The target was a DUF2508 family protein from Clostridia, possibly a single domain of it.

Target sequence: MDWDKEIRFLKKLLKQYKSEFDRLVRNGKTYEYENINEYHRKVFERELIIQNIESRIELCKNRRLL

Starting antibody Fv, with heavy (HC) and light (LC) chains each numbered sequentially: VH: QVQLVQSGAEVKKPGSSVKVSCKASGGSISDYAISWVRQAPGQGLEWMGWIIAYNGKTNYAQKFQGRVIITADESSNTAYMELNSLKSEDTAVYYCAKLVPVIVKVGGRYIYYKEMIWGQGTMVTVSS VL: DIVLTQTPLSLPVSLGDQASISCRSSQSLLTDSGNNYLHWYLQKPGQSPKLLIYKVSNRASGVPDRFSGSGSGTDFTLKISRVEAEDLGVYFCSQSTYNFRYTFGAGTKLELK

A model of the two together, with the target as the first chain:
């Protein structure tokens, strides 16, 4: 397995989701179009995805060391 | 306004199971994640796992994997934590907590963080 | 899972003192997105824990500005500029770095001398 290639792919994906998350948080009023609970749910789901990608990167780094 | 009310204290024998309930009032459990955390007498906090009520997805702490089952019933607005094969070291106060995103505006920017809204706790005592 | 070590475990103070509590992580909490997922909670006697500080330095709603958090990576600090009676209790650091999988420090009891 080319762990460096996988890490590069995951970092690219992370950058995309982080950019969307930052926009979602910065433009909170803009995203309150339906109701505040749906906005908060969306914020939570997006942050969970980001943390999952970060976890996958950490696993690849650990496996690369082996 | 959202409150989490937990079921009452329980005394259990080793080897048995306990199921603690966590009912939300003033809001829905389906809007956010519900986390379970326990605290043994005189000890620190220990995260057990969480559930996302609206889709049923769970995540369990490694220590409790295989012994804990976290569920939610949207119709009764109640989350549950079941801990099996109880031992004396499982004696603790068990808390449910709702993770609520809070977004505040400071100087033209929005700052995001999460606030936990905790239940009152449920004492579970495991003794022979 | 990530281990958090708090020092001191007990911190006797007089009202009006400054207080400083340390939390050290067994591995870096700084992620590739630039976040540090380190939080602080206060548990007053007979009460549930309450969030004070989120992501190192962000005060939760209603938390006075005498509370401040700092640090990065593995070393983090909570400071109270002037301790009031309502600040007494046990302070926990916590992390949720990967998939909101929480771990907690053992706690620091802030108590009167």
């Amino acid at each position: 397995m080319d762990w460096d290639k996988e890490i590069r792919f995951l970092k690219k994906l992370l950058k995309q989701y982080k950019s969307e998350f930052d926009r979602l948080v910065r433009n909170g009023k803009t995203y309150e179009y339906e109701n505040i609970n749906e906005y908060h749910r969306k914020v939570f789901e997006r942050e969970l995805i980001i943390q999952n990608i970060e976890s996958r990167i950490e696993l690849c780094k650990n496996r690369r060391l082996l | 306004q959202v409150q989490l009310v937990q079921s009452g204290a329980e005394v259990k024998k080793p080897g048995s199971s306990v199921k603690v309930s966590c009912k939300a009032s003033g809001g829905s459990i389906s809007d956010y994640a519900i986390s379970w955390v326990r605290q043994a007498p005189g000890q620190g906090l220990e995260w057990m796992g969480w559930i996302i009520a609206y889709n049923g997805k769970t995540n369990y702490a490694q220590k409790f994997q295989g012994r804990v089952i976290i569920t939610a019933d949207e119709s009764s607005n109640t989350a549950y934590m079941e801990l099996n094969s109880l031992k004396s070291e499982d004696t603790a106060v068990y808390y449910c907590a709702k993770l609520v995103p809070v977004i505040v505006k400071v100087g033209g920017r929005y700052i995001y963080y999460k606030e936990m809204i905790w239940g009152q706790g449920t004492m579970v005592t495991v003794s022979s | 899972d990530i281990v958090l070590t708090q020092t001191p475990l007990s911190l006797p103070v007089s009202l009006g003192d400054q207080a400083s509590i340390s939390c050290r992580s067994s591995q870096s909490l700084l992620t590739d997105s630039g976040n540090n997922y380190l939080h602080w909670y206060l548990q007053k006697p007979g009460q549930s824990p309450k969030l004070l500080i989120y992501k190192v330095s962000n005060r939760a709603s209603g938390v006075p500005d005498r509370f401040s958090g700092s640090g990065s990576g593995t070393d983090f600090t909570l400071k109270i500029s002037r301790v009031e009676a309502e600040d007494l209790g046990v302070y926990f650091c916590s992390q949720s770095t990967y998939n909101f999988r929480y771990t907690f420090g053992a706690g620091t009891k802030l108590e009167l001398k």

All structures and binding effects were computed rather than measured, and they may be mistaken.

## Step 1: HC position 54

HC Tyr54Trp sent computed binding sharply up. In CDR-H2, the tyrosine had rested against target Arg41 and Glu45 and hydrogen-bonded to the latter. Tryptophan preserved these contacts and also reached target Phe44, so its broader ring probably buried more nonpolar surface at no polar cost. This variant became the parent sequence.

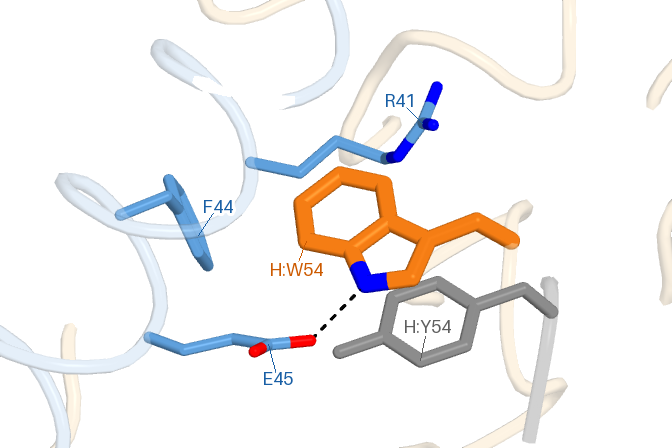
HC Tyr54Trp beside target Arg41, Phe44 and Glu45, with the old side chain gray, the new one orange and the target's residues blue. These views use one predicted model apiece and draw its polar contacts as dashes; only those that persist from model to model count as bonds in the text.

## Step 2: LC positions 32 and 37

LC Asp32Ser + Tyr37Leu was predicted to be tolerated. Both sites lie in CDR-L1. The aspartate had formed salt bridges with target Lys11 and Lys61 but sat near the like-charged Glu58; serine only grazed the surface. Leucine gave up the tyrosine's hydrogen bond to target Glu47 and most of its contact with Gln51. Relief of repulsion may have offset the losses. The parent sequence was retained.

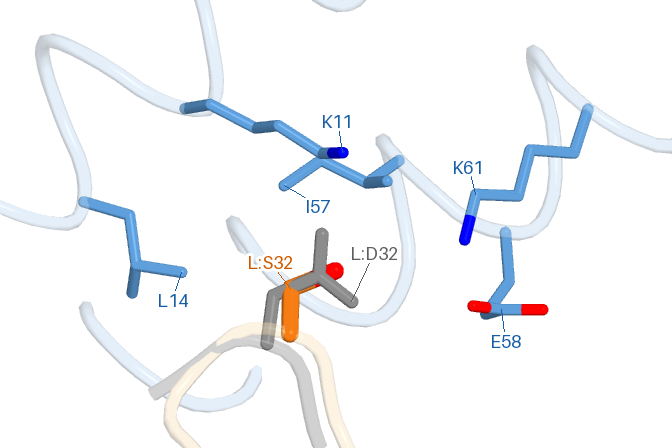
LC Asp32Ser near target Lys11, Glu58 and Lys61.

## Step 3: LC positions 33 and 37

With LC Ser33Thr + Tyr37Met, computed binding hardly moved, and the pair was not adopted. Threonine, also a hydroxyl residue, reproduced the serine's hydrogen bonds to target Glu54 and its packing against Leu14 and Lys18. Methionine merely brushed target Glu47 and Gln51, again suggesting that LC Tyr37 contributed little.

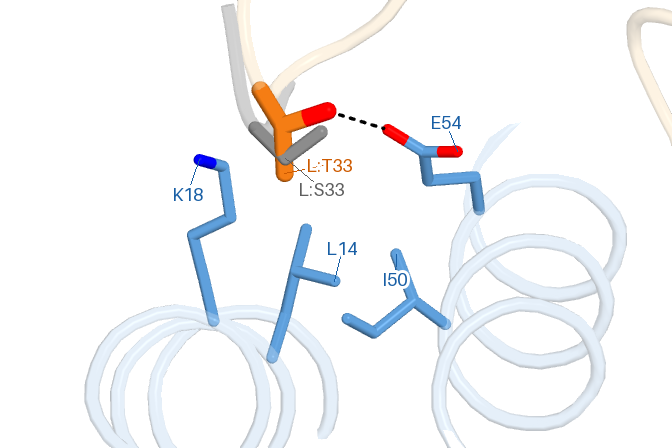
LC Ser33Thr near target Leu14, Lys18 and Glu54.

## Step 4: LC position 98

The predicted effect of LC Tyr98Lys was negative. This CDR-L3 tyrosine had lain against target Glu54, Ser55 and Glu58. Despite its complementary charge, lysine formed no salt bridge and made only glancing contact. The site appeared to value a flat ring above a flexible cation, and the tyrosine stayed.

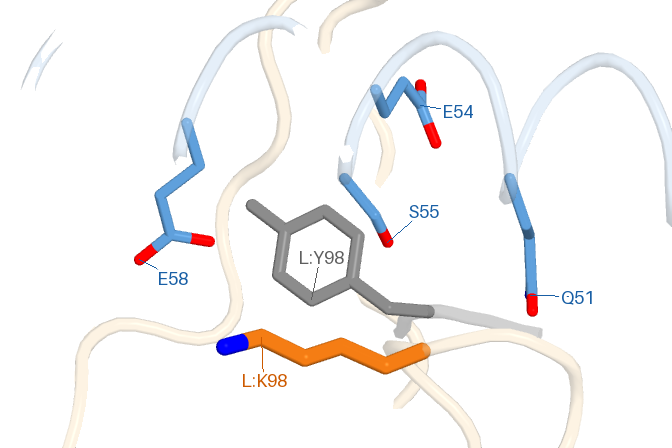
LC Tyr98Lys near target Glu54, Ser55 and Glu58.

## Step 5: LC position 33

LC Ser33Asp was predicted to be damaging and was discarded. The backbone still bonded to target Glu54, but the side chain's hydrogen bond and its packing on target Leu14 disappeared, as did the bond from LC Thr31 to that glutamate. Unlike serine or threonine, aspartate set a negative charge beside Glu54, a likely source of repulsion.

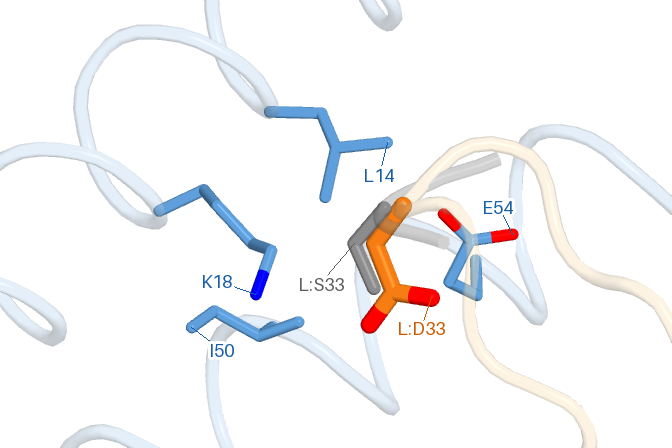
LC Ser33Asp near target Leu14, Lys18 and Glu54.

## Step 6: LC positions 55 and 98

Computed binding went down with LC Lys55Phe + Tyr98His, so the parent sequence stood. In CDR-L2, phenylalanine surrendered the lysine's salt bridge to target Glu47 and found no lasting contact. Histidine hydrogen-bonded to target Ser55 but no longer covered Glu54 and Glu58. Either replacement could have been responsible, although the same bridge had vanished in steps 2 and 3 without a net penalty.

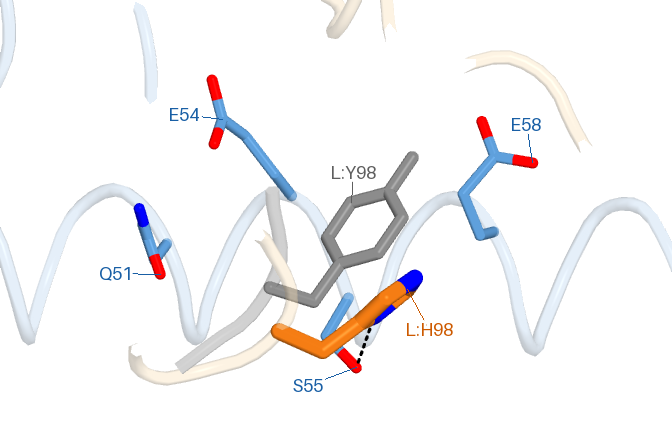
LC Tyr98His near target Glu54, Ser55 and Glu58.

## Step 7: HC position 31 and LC position 37

HC Asp31Asn + LC Tyr37Arg was predicted to be advantageous and became the parent sequence. In CDR-H1, asparagine exchanged a salt bridge with target Arg41 for a hydrogen bond, and still touched target Asn37 without bonding to it. Arginine maintained the packing on target Gln51 and formed salt bridges with both Glu47 and Glu54, while LC Lys55 lost its bridge to Glu47. A guanidinium group spanning two carboxylates was a plausible source of the gain, but neither replacement was tested alone.

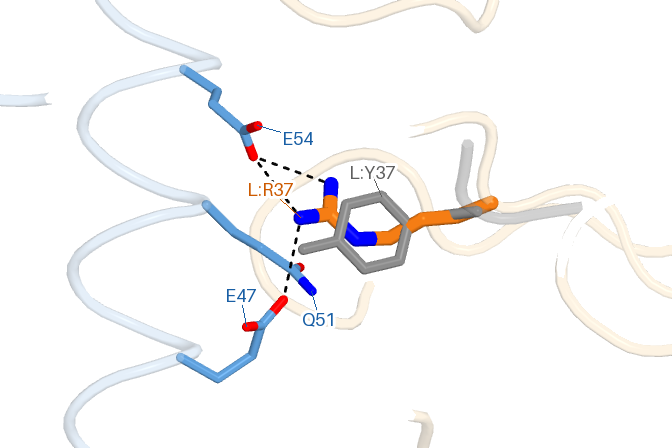
LC Tyr37Arg near target Glu47, Gln51 and Glu54.

## Step 8: HC positions 33 and 52

For HC Ala33Thr + Ile52Leu, the predicted effect was negative. The original residues, in CDR-H1 and CDR-H2, had both packed against target Phe44. Threonine scarcely met the ring, and leucine had no stable contact with the target. The fit around Phe44 seemed sensitive to side-chain shape, and both originals were kept.

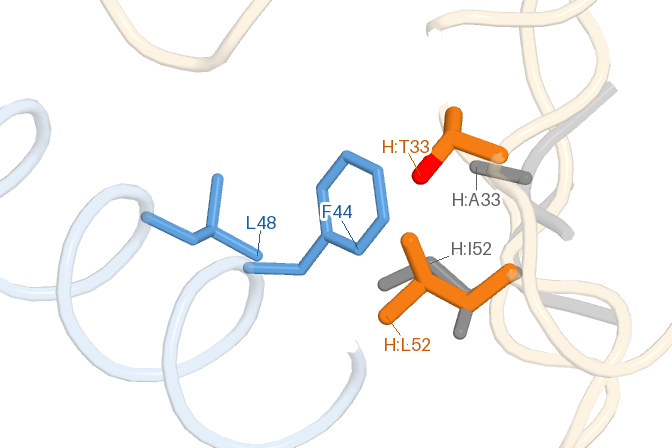
HC Ala33Thr + Ile52Leu near target Phe44 and Leu48.

## Step 9: LC positions 32 and 37

LC Asp32Gly + Arg37Lys lowered computed binding and was set aside. Glycine lost the bridges to target Lys11 and Lys61 and the packing on Ile57. Lysine retained the arginine's charge yet bridged neither target Glu47 nor Glu54. Arginine's reach and geometry may therefore have mattered, though glycine could also have loosened the loop.

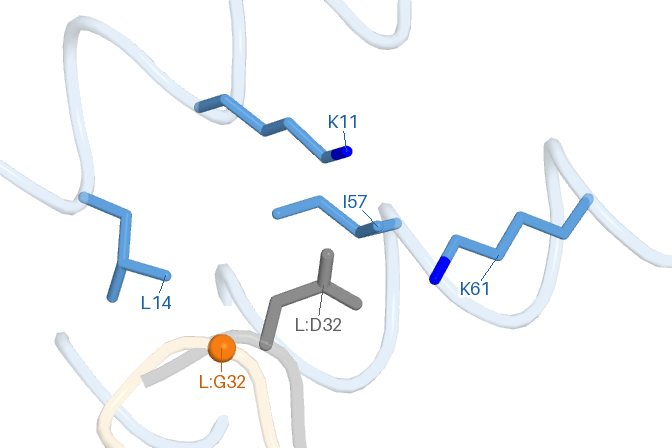
LC Asp32Gly near target Lys11, Ile57 and Lys61.

## Step 10: HC position 112 and LC position 32

Computed binding went up with HC Tyr112His + LC Asp32Ala, and both were carried forward. The CDR-H3 tyrosine had packed against target Phe21, Val43 and Glu47; the smaller histidine packed against Phe21 and Val25 and hydrogen-bonded to Glu47. Alanine gave up both lysine bridges but removed the charge near target Glu58 and, unlike serine or glycine, stayed against Ile57. LC Asn35 also gained a hydrogen bond to target Glu54. The credit could not be divided between the replacements.

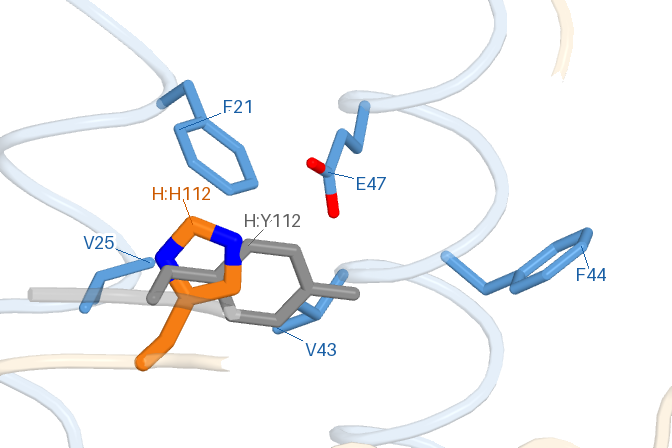
HC Tyr112His near target Phe21, Val25, Val43 and Glu47.

## Step 11: HC position 110 and LC position 98

HC Tyr110His + LC Tyr98Gly was predicted to be severely damaging and was dropped. In CDR-H3, histidine still met target Arg26 but lost Val25. Glycine made a backbone hydrogen bond to target Gln51 while leaving Glu54, Ser55 and Glu58 without the ring's cover, and neighbouring LC Asn99 and Phe100 lost some packing. Reduced contact at either site could have contributed.

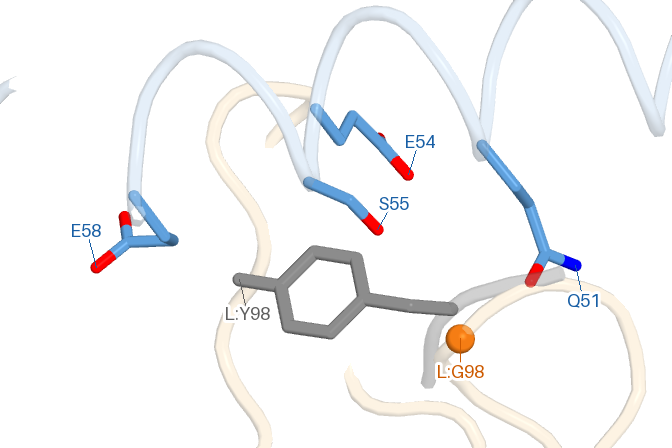
LC Tyr98Gly near target Gln51, Glu54, Ser55 and Glu58.

## Step 12: LC position 98

The predicted effect of LC Tyr98Phe was neutral. Phenylalanine lay against target Glu54, Ser55 and Glu58 just as tyrosine had, implying that the ring did the work and the hydroxyl was dispensable. The parent sequence kept tyrosine.

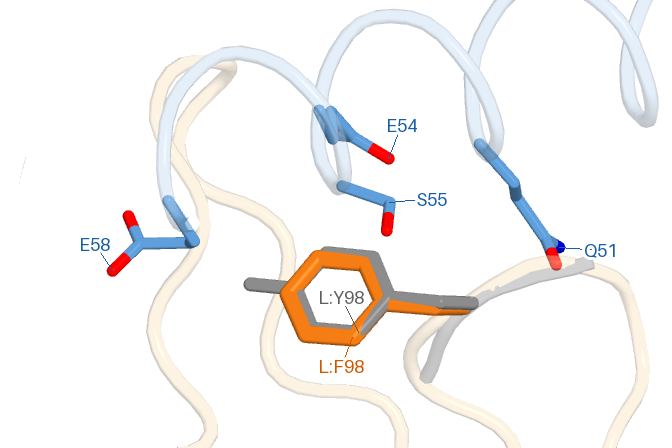
LC Tyr98Phe near target Glu54, Ser55 and Glu58.

## Step 13: HC position 54 and LC position 37

HC Trp54Tyr + LC Arg37Tyr drove computed binding far down. Restoring the starting residues removed the HC contact with target Phe44 at this position and reduced the LC salt bridges with target Glu47 and Glu54 to a hydrogen bond with Glu47. The result agreed with steps 1 and 7, although it did not isolate the arginine's share. Neither reversion was kept.

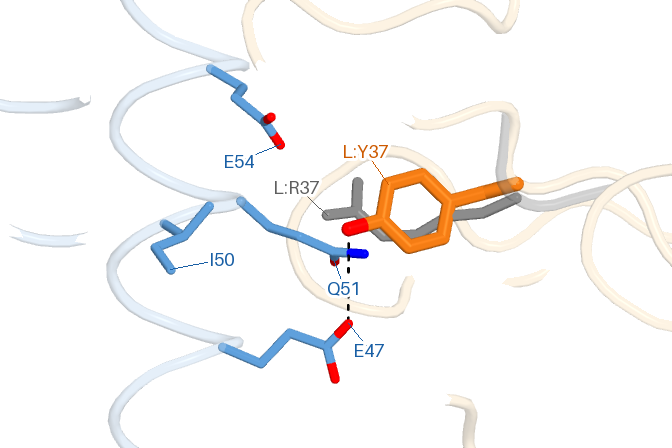
LC Arg37Tyr near target Glu47, Gln51 and Glu54.

## Step 14: LC positions 31 and 99

LC Thr31Ala + Asn99Trp had a negative predicted effect, leaving the parent sequence in place. In CDR-L1, alanine still touched target Glu54 but lacked the threonine's hydrogen bond to it. In CDR-L3, tryptophan added packing on target Leu48 but forfeited the asparagine's bond to the backbone of target Asn52. The extra nonpolar contact apparently did not repay the polar losses.

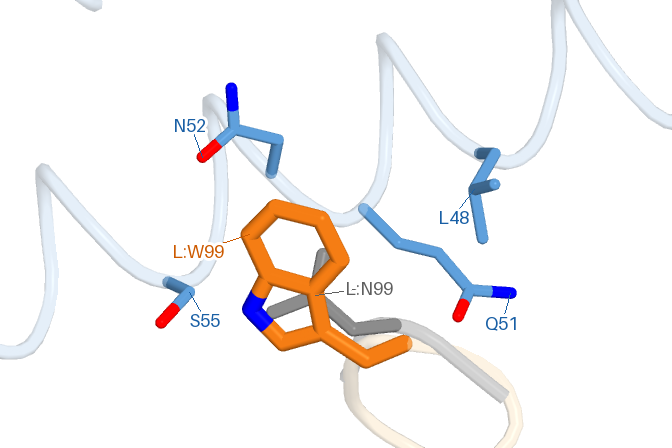
LC Asn99Trp near target Leu48, Gln51 and Asn52.

## Step 15: LC position 98

LC Tyr98Pro was predicted to be highly damaging and was not retained. Proline only skimmed target Gln51 and Ser55, and LC Asn35 and Asn99 lost their bonds to target Glu54 and Asn52, respectively. Besides lacking an aromatic face, proline may have constrained the loop unfavourably.

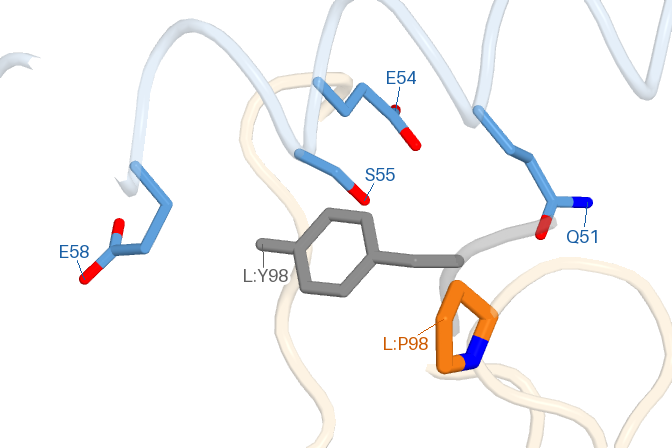
LC Tyr98Pro near target Gln51, Glu54, Ser55 and Glu58.

## Step 16: LC positions 98 and 99

Computed binding fell steeply with LC Tyr98Ile + Asn99Asp, which was also left behind. Isoleucine made little contact, suggesting that hydrophobicity alone could not substitute for the ring. Aspartate shifted its packing from target Asn52 to Leu48 and, lacking an amide donor, lost the bond to the Asn52 backbone. Their separate costs were unresolved.

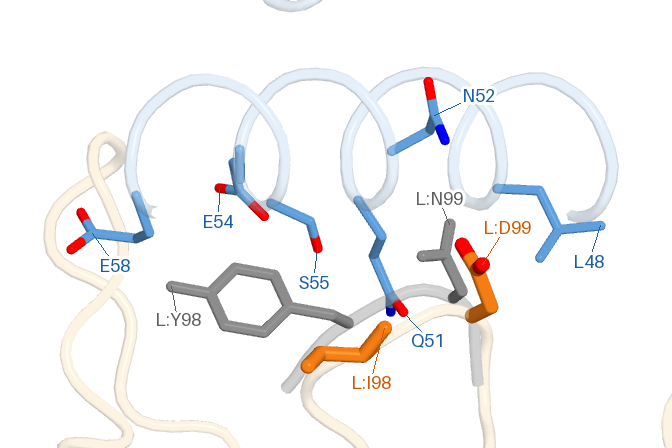
LC Tyr98Ile + Asn99Asp near target Leu48, Asn52, Glu54, Ser55 and Glu58.

## The final design

The best design was the parent sequence from step 10, carrying HC Asp31Asn + Tyr54Trp + Tyr112His and LC Asp32Ala + Tyr37Arg. Its computed binding was far above that of the starting antibody, and its interface was modelled with confidence.

Final sequence: VH: QVQLVQSGAEVKKPGSSVKVSCKASGGSISNYAISWVRQAPGQGLEWMGWIIAWNGKTNYAQKFQGRVIITADESSNTAYMELNSLKSEDTAVYYCAKLVPVIVKVGGRYIHYKEMIWGQGTMVTVSS VL: DIVLTQTPLSLPVSLGDQASISCRSSQSLLTASGNNRLHWYLQKPGQSPKLLIYKVSNRASGVPDRFSGSGSGTDFTLKISRVEAEDLGVYFCSQSTYNFRYTFGAGTKLELK

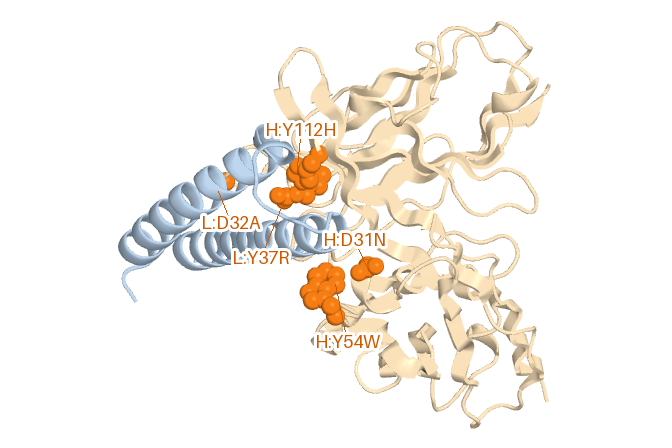
The whole final complex, with the target pale blue, the antibody pale orange and the side chains that differ from the start as orange spheres.

## What the predictions favored

On this helical surface, the predictions favored close nonpolar packing around target Phe44. Tryptophan at HC 54 gave the only gain traced to a single replacement, and HC Ala33 and Ile52 were best left together. Near target Phe21 and Val25, the preferred design used HC His112 and Tyr110, though neither was tested alone.

The acidic stretch at target Glu47 and Glu54 favored arginine at LC 37 and small hydroxyl donors at LC 31 and 33, with only the last site probed singly. LC 98 needed a six-membered aromatic ring, tyrosine or phenylalanine, against target Glu54, Ser55 and Glu58. Asparagine suited LC 99, while the aspartates at HC 31 and LC 32 could give way to asparagine and alanine within favorable pairs.

The predictions argued against a negative charge beside target Glu54, against a nonaromatic residue at LC 98, and against assuming that a lysine would form a salt bridge simply because glutamates lay nearby.